# Tuning a nanobody against ferredoxin

An arginine on one of the target ferredoxin's helices stands out at this site, a positive charge among acidic side chains and small hydrophobic surfaces. The structures and binding outcomes described here are all computed predictions, and none comes from an experiment.

Target sequence: MTHVVTEACIACKHTDCVDVCPTDAFRAGKNMLVIDPDECIDCAVCVAECPVEAIYAEEDVPPDQQEYLQLNADLAPRWPVISRKKPALPEAEHWGAVRDKRAMLDPRAENEESDENQAA

Starting nanobody sequence: EVQLVESGGGVVQPGGSLRLSCAASGFGAFIYEMYWYRQAAGIERELIASIRPSEYPTYVDSVKGRFTISRDNSENTMYLQMNSLRAEDTGLYYCATLGRLNGKLVLVWGQGTLVTVSS

The two are predicted to dock like this:
Amino acid sequence: MTHVVTEACIACKHTDCVDVCPTDAFRAGKNMLVIDPDECIDCAVCVAECPVEAIYAEEDVPPDQQEYLQLNADLAPRWPVISRKKPALPEAEHWGAVRDKRAMLDPRAENEESDENQAA
Amino acid sequence: EVQLVESGGGVVQPGGSLRLSCAASGFGAFIYEMYWYRQAAGIERELIASIRPSEYPTYVDSVKGRFTISRDNSENTMYLQMNSLRAEDTGLYYCATLGRLNGKLVLVWGQGTLVTVSS
């Protein structure tokens, strides 16, 4: 059993949940977090910490957000570990109230662009 | 190997139109989601449009109403129709796709096609 970061996190990235995760199971993309299901110990501590209520226990994921279960598992190996809270994205309060954000998800790792292009 | 090839970039006057194509080729990976990004000089690359197999394209506000993304499922080709182009639309346009390779989800990038909007 695991926990799942769902649509509400997209474009918000409050990261309050990161500081309370005992196994550092969170991974950071450009505009969302995901939970690595292999590192999650199912403790549920992160659920109450999210200001936009983006995190669910696996069995509690809403029917219209079930795709995020696999999406978290698929993206976690690609994205860097995040173990410390960071500032939310600039317009997190606005985007926290917006629904239907799935297509806004940026699949890039948090630092992908700054790392890849600078060595040249 | 999976390859993305963009085409259709060029020089166009303000108010003009261009149609970009992104053709995906390679071994039998399923192409799941397709994206357009753009990068103007001195600015971070930004996601501007996306499309999933079952549906709704989405757009950032700066291009909504002017750009249309579409996908030809039979040819694994994505298009970006750009109308009412403005000088601030100038930049390098990249397509990207999420697909599976050997059971892993991978993000694959094209090389980019240049769009210049100028008199």

That arginine is target Arg102, and the site continues past Ala103 and Met104 into a loop carrying Asp106, Pro107 and Arg108. Another helix contributes Asp74. Numbering is sequential along each chain, with no antibody scheme. Each candidate is built from and compared with the reference, the best design so far.

## T58Y

Binder Thr58, in CDR2, rests against target Ala103. With tyrosine there, the predicted effect is positive, and the candidate becomes the reference. Tyr58 reaches both Ala103 and Met104, so the ring probably helps by covering more nonpolar surface.

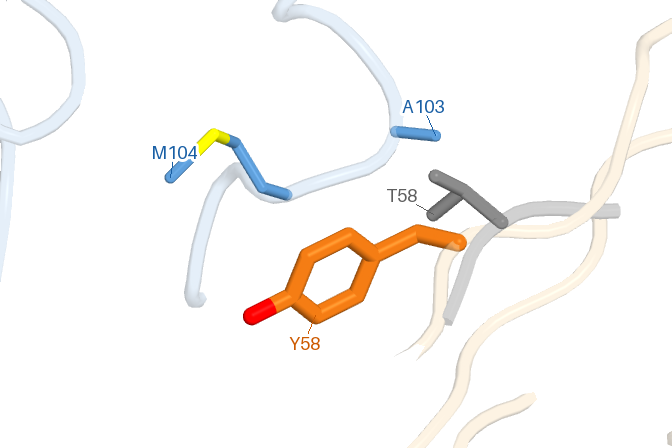
T58Y beside target Ala103 and Met104, with the old side chain gray, the new one orange and target residues blue. Dashes in these pictures mark polar contacts in a single prediction; the description keeps to bonds found in a majority of the models.

## Y58E

Glutamate replaces the binder tyrosine lying over target Ala103 and Met104. Predicted affinity falls, so Tyr58 stays. Glu58 touches only Ala103, while binder Leu47 picks up Met104. A charged group seems a poorer cover for this patch than the ring.

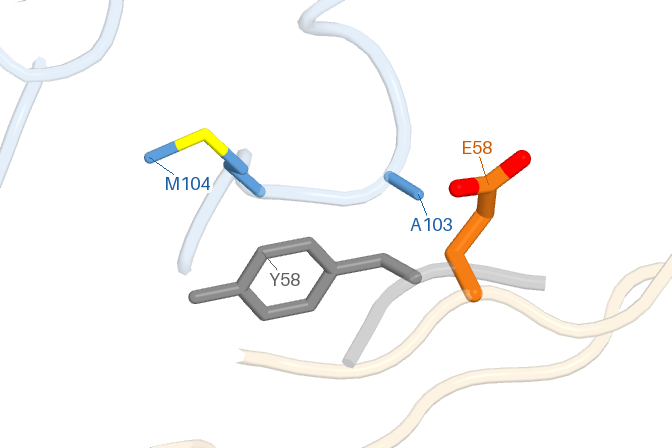
Y58E with target Ala103 and Met104.

## S50L

In CDR2, binder Ser50 hydrogen bonds to the backbone of target Ala103. Leucine brings a large predicted loss and is dropped. The candidate cannot be placed reliably, plausibly because leucine removes the hydroxyl and adds bulk close to the target backbone.

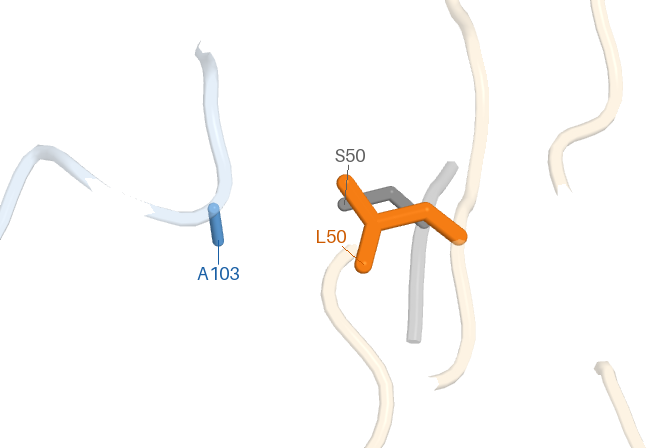
S50L next to target Ala103.

## R52E

Binder Arg52, also in CDR2, forms a salt bridge with target Glu67 while lying against the like-charged Arg102. On reversing its charge, predicted affinity falls sharply, and the reference stands. No dependable binding geometry emerges. Turning attraction to Glu67 into repulsion may outweigh any benefit near Arg102.

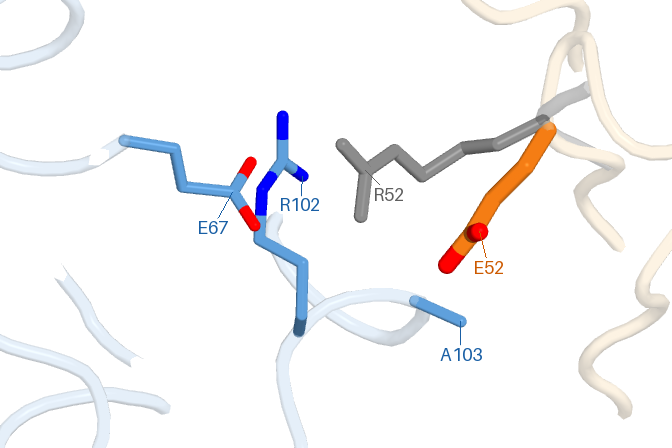
R52E laid onto the reference pose, with target Glu67, Arg102 and Ala103.

## E33H/Y58W/R100L

These mutations replace binder Glu33 (CDR1) and Arg100 (CDR3), salt-bridged to target Arg102 and Asp74 respectively, and Tyr58, which covers Ala103 and Met104. The predicted effect is strongly negative, and none is kept. The new contacts are uncertain. Losing the charge pairs could be responsible, as could the bulkier tryptophan.

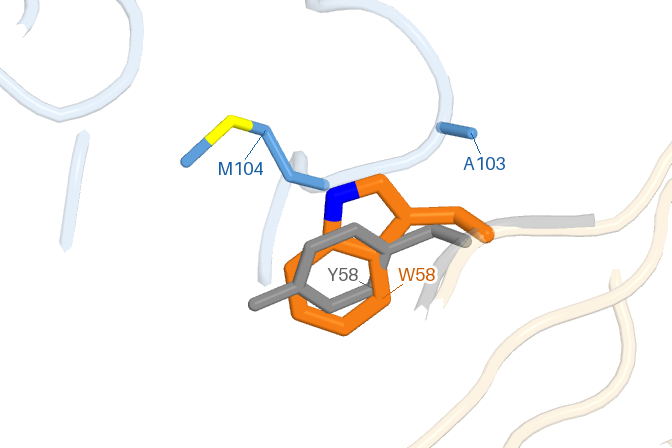
Y58W superimposed on the reference pose, near target Ala103 and Met104.

## E33D/R52T/R100Y

Binder Glu33, Arg52 and Arg100 pair with target Arg102, Glu67 and Asp74, in that order. Changing them together gives a predicted loss, leaving the reference in place. With an unsettled pose and simultaneous mutations, no single position can take the blame.

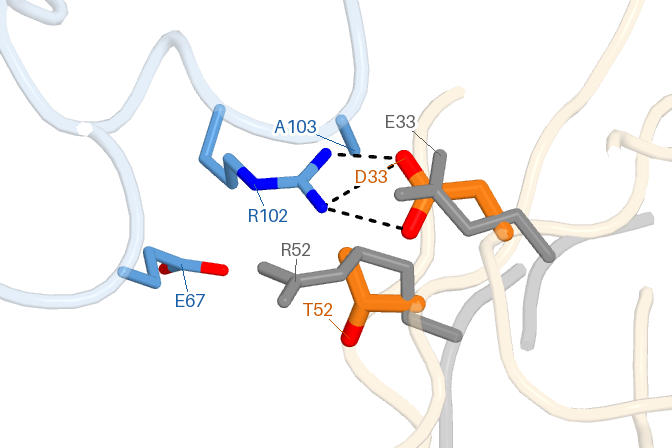
R52T and E33D with target Glu67, Arg102 and Ala103.

## R52D

Aspartate takes the place of binder Arg52, which bridges to target Glu67 and leans on Arg102. The result is a large predicted loss, and the candidate is set aside. Its placement is unreliable, but the agreement with R52E suggests that an acid is unwelcome near Glu67.

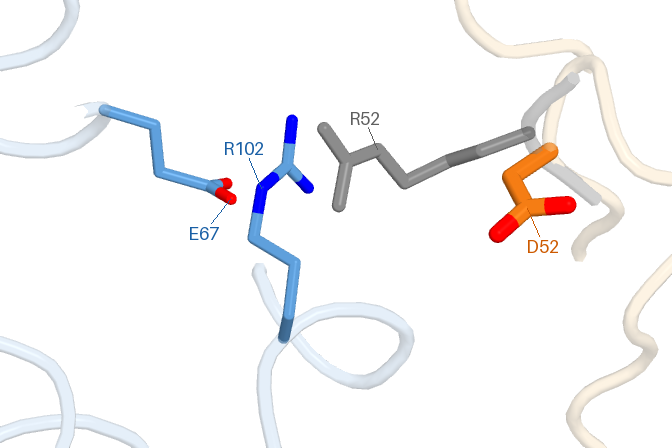
R52D near target Glu67 and Arg102.

## L107G

Binder Leu107, in CDR3, sits against target Pro107 and Arg108. Predicted affinity falls steeply with glycine, so leucine remains. The modelled complex is poorly defined. Glycine probably strips away packing against the target loop and may also loosen CDR3.

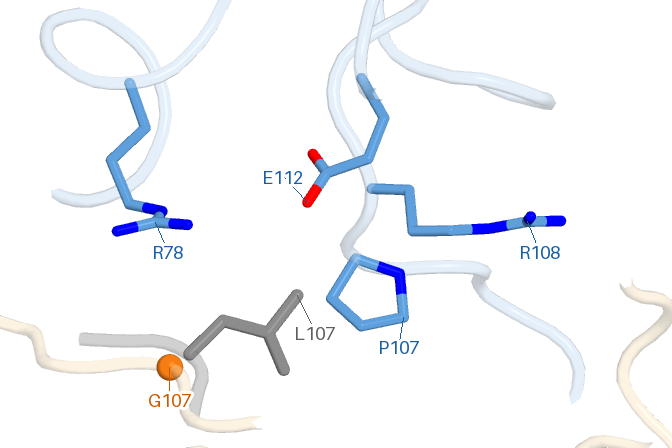
L107G laid onto the reference pose, with target Arg78, Pro107, Arg108 and Glu112.

## E33D

This time binder Glu33, the salt-bridge partner of target Arg102, is shortened on its own. Predicted affinity rises, and Asp33 joins Tyr58 in the reference. The bridge survives, although binder Trp109 loses its hydrogen bond to target Glu112. A shorter acid may hold the pairing with less flexibility, but the contacts alone do not explain the gain.

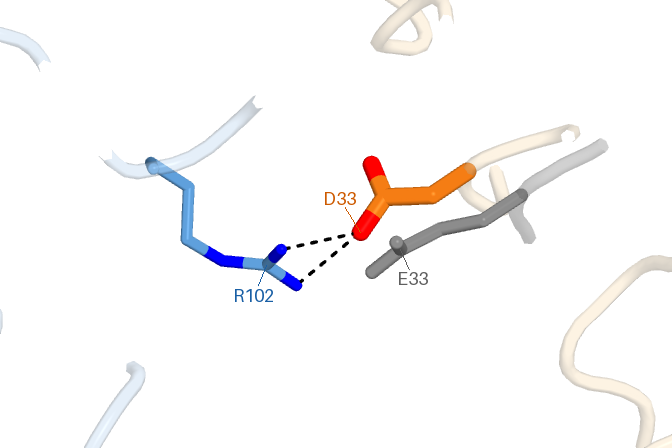
E33D beside target Arg102.

## R52E with Asp33 in place

Binder Arg52 still pairs with target Glu67 and now touches Ala103 as well as Arg102. Glutamate again has a strongly negative predicted effect and is discarded. Glu52 contacts Ala103 and hydrogen bonds to its backbone, but the Glu67 bridge and Arg102 packing are gone. The new bond apparently cannot offset putting an acid here.

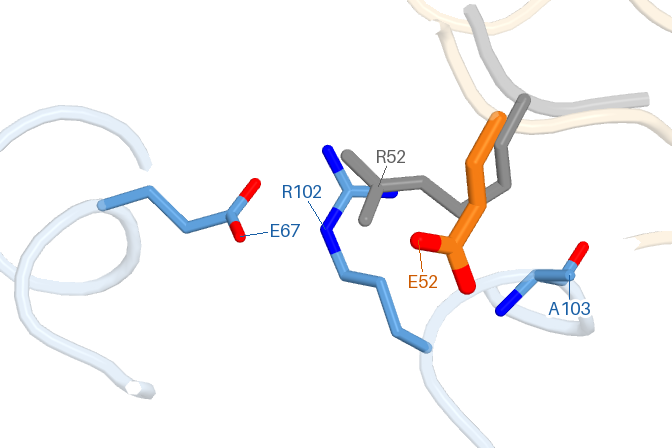
R52E with target Glu67, Arg102 and Ala103.

## R52L

The same binder arginine, in contact with target Glu67, Arg102 and Ala103, becomes leucine. This yields a predicted gain and is carried forward. Leu52 fits against Arg102 and Ala103 with no salt bridge, so the Glu67 pairing is dispensable. Leucine likely preserves the packing while avoiding both arginine's repulsion from Arg102 and an acid's repulsion from Glu67.

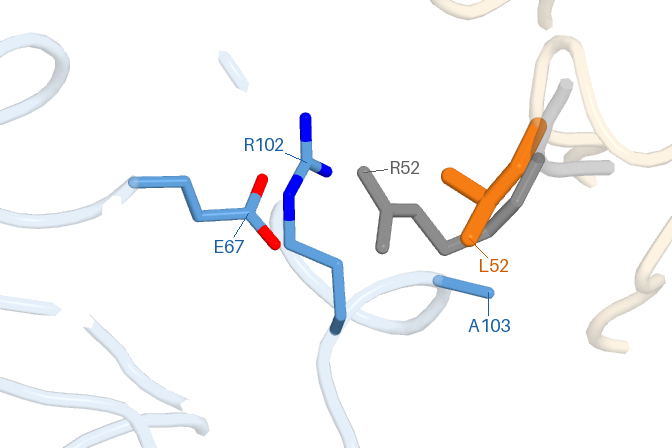
R52L among target Glu67, Arg102 and Ala103.

## Y32L/G99T/R100Y

Binder Tyr32 (CDR1) and Gly99 (CDR3) make no lasting target contact, whereas Arg100 forms a salt bridge with target Asp74. The combined predicted effect is positive, and all three mutations enter the reference.

Tyr100 lies against Asp74 and hydrogen bonds to it, while binder Leu105 loses a backbone hydrogen bond with target Arg78. Leu32 and Thr99 have no consistent target partner, but they could shape the loops, so the credit belongs to the set.

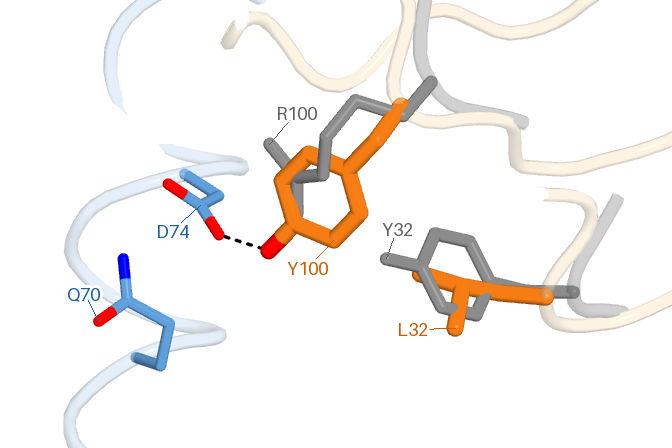
R100Y and Y32L with target Gln70 and Asp74.

## P57T

Binder Pro57, in CDR2, only grazes target Ala103. Threonine leaves predicted affinity essentially unchanged, and proline is retained. Thr57 is just as peripheral, and binder Tyr56 loses its contact with Ala103. Position 57 seems to contribute little directly.

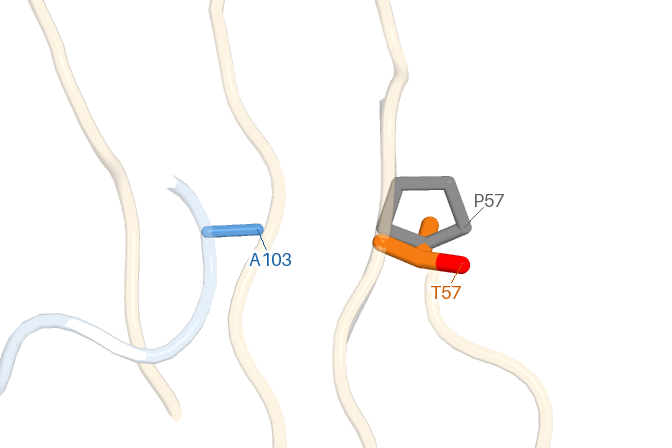
P57T near target Ala103.

## L98Y

In CDR3, binder Leu98 presses against target Pro107. A large predicted loss follows the change to tyrosine, which is not kept. No trustworthy arrangement results, perhaps because the longer, more polar ring does not fit the space leucine fills.

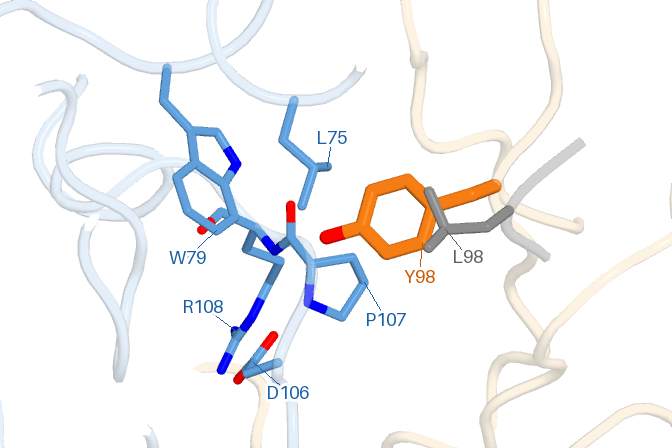
L98Y overlaid on the reference pose, with target Leu75, Trp79, Asp106, Pro107 and Arg108.

## Y100L

Binder Tyr100 offers target Asp74 both packing and a hydrogen bond. With leucine, predicted affinity falls, so tyrosine stays. Leu100 hardly reaches Asp74, which suggests that this position benefits from length and a hydrogen-bond donor, features arginine and tyrosine share.

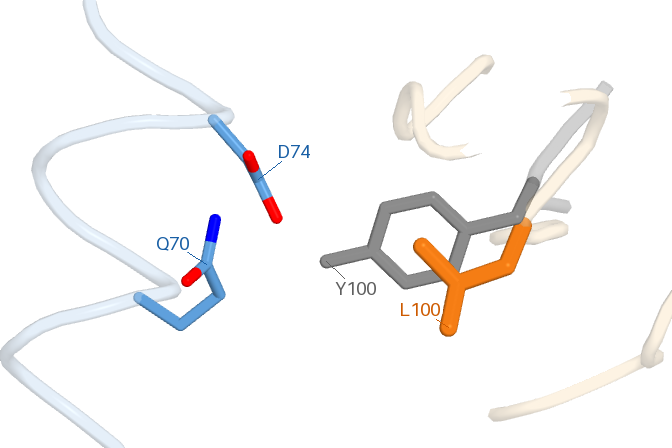
Y100L beside target Gln70 and Asp74.

## S50L with Leu52 in place

Binder Ser50 still hydrogen bonds to the backbone of target Ala103. Leucine once more produces a large predicted loss, and the reference holds. The pose is again unresolved. The same result in both backgrounds points to a need for a small polar residue, though size and hydrogen bonding are not tested separately.

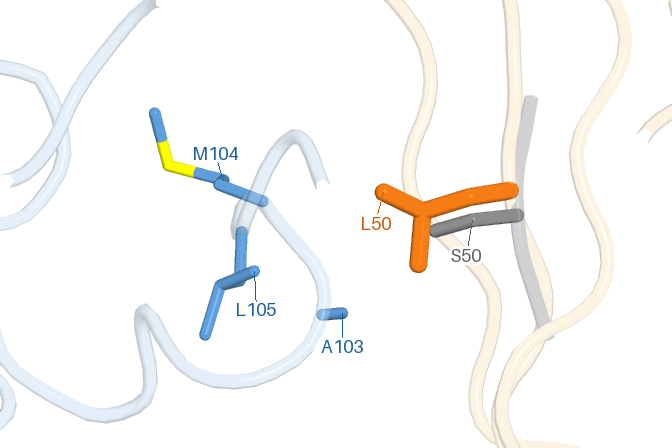
S50L with target Ala103, Met104 and Leu105.

## The overall best design

The best design carries Y32L/E33D/R52L/T58Y/G99T/R100Y. It shows a large predicted gain over the start, and its interface is modelled with confidence.

Final sequence: EVQLVESGGGVVQPGGSLRLSCAASGFGAFILDMYWYRQAAGIERELIASILPSEYPYYVDSVKGRFTISRDNSENTMYLQMNSLRAEDTGLYYCATLTYLNGKLVLVWGQGTLVTVSS

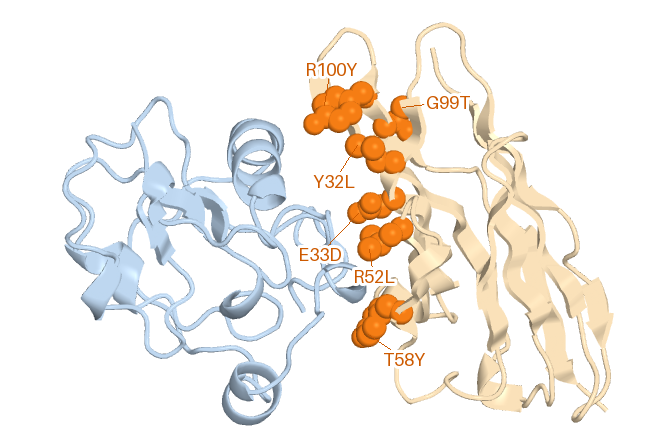
The whole final complex, with the target pale blue, the binder pale orange and side chains that differ from the start as orange spheres.

## What this target wants from a binder

Along target Arg102 to Met104, the predictions favor a short acid at binder position 33 to pair with Arg102, leucine at 52 to cover Arg102 and Ala103, serine at 50 to bond with the Ala103 backbone, and tyrosine at 58 to extend over Met104. At target Asp74, they favor a long hydrogen-bond donor at binder position 100, with tyrosine doing best in the company of Leu32 and Thr99.

Against target Pro107, they favor keeping binder Leu98 and Leu107. Binder Tyr35 and the framework residues Tyr37, Arg45, Leu47 and Trp109 also engage that loop, and binder Leu105 covers target Asp74 and Leu75, though no mutation tests these residues.

The predictions argue against acids at binder positions 52 and 58, leucine at 50 or 100, tyrosine at 98 and glycine at 107. Where opposite target charges flank a position, as Glu67 and Arg102 do, they favor well-fitted neutral packing over either charge.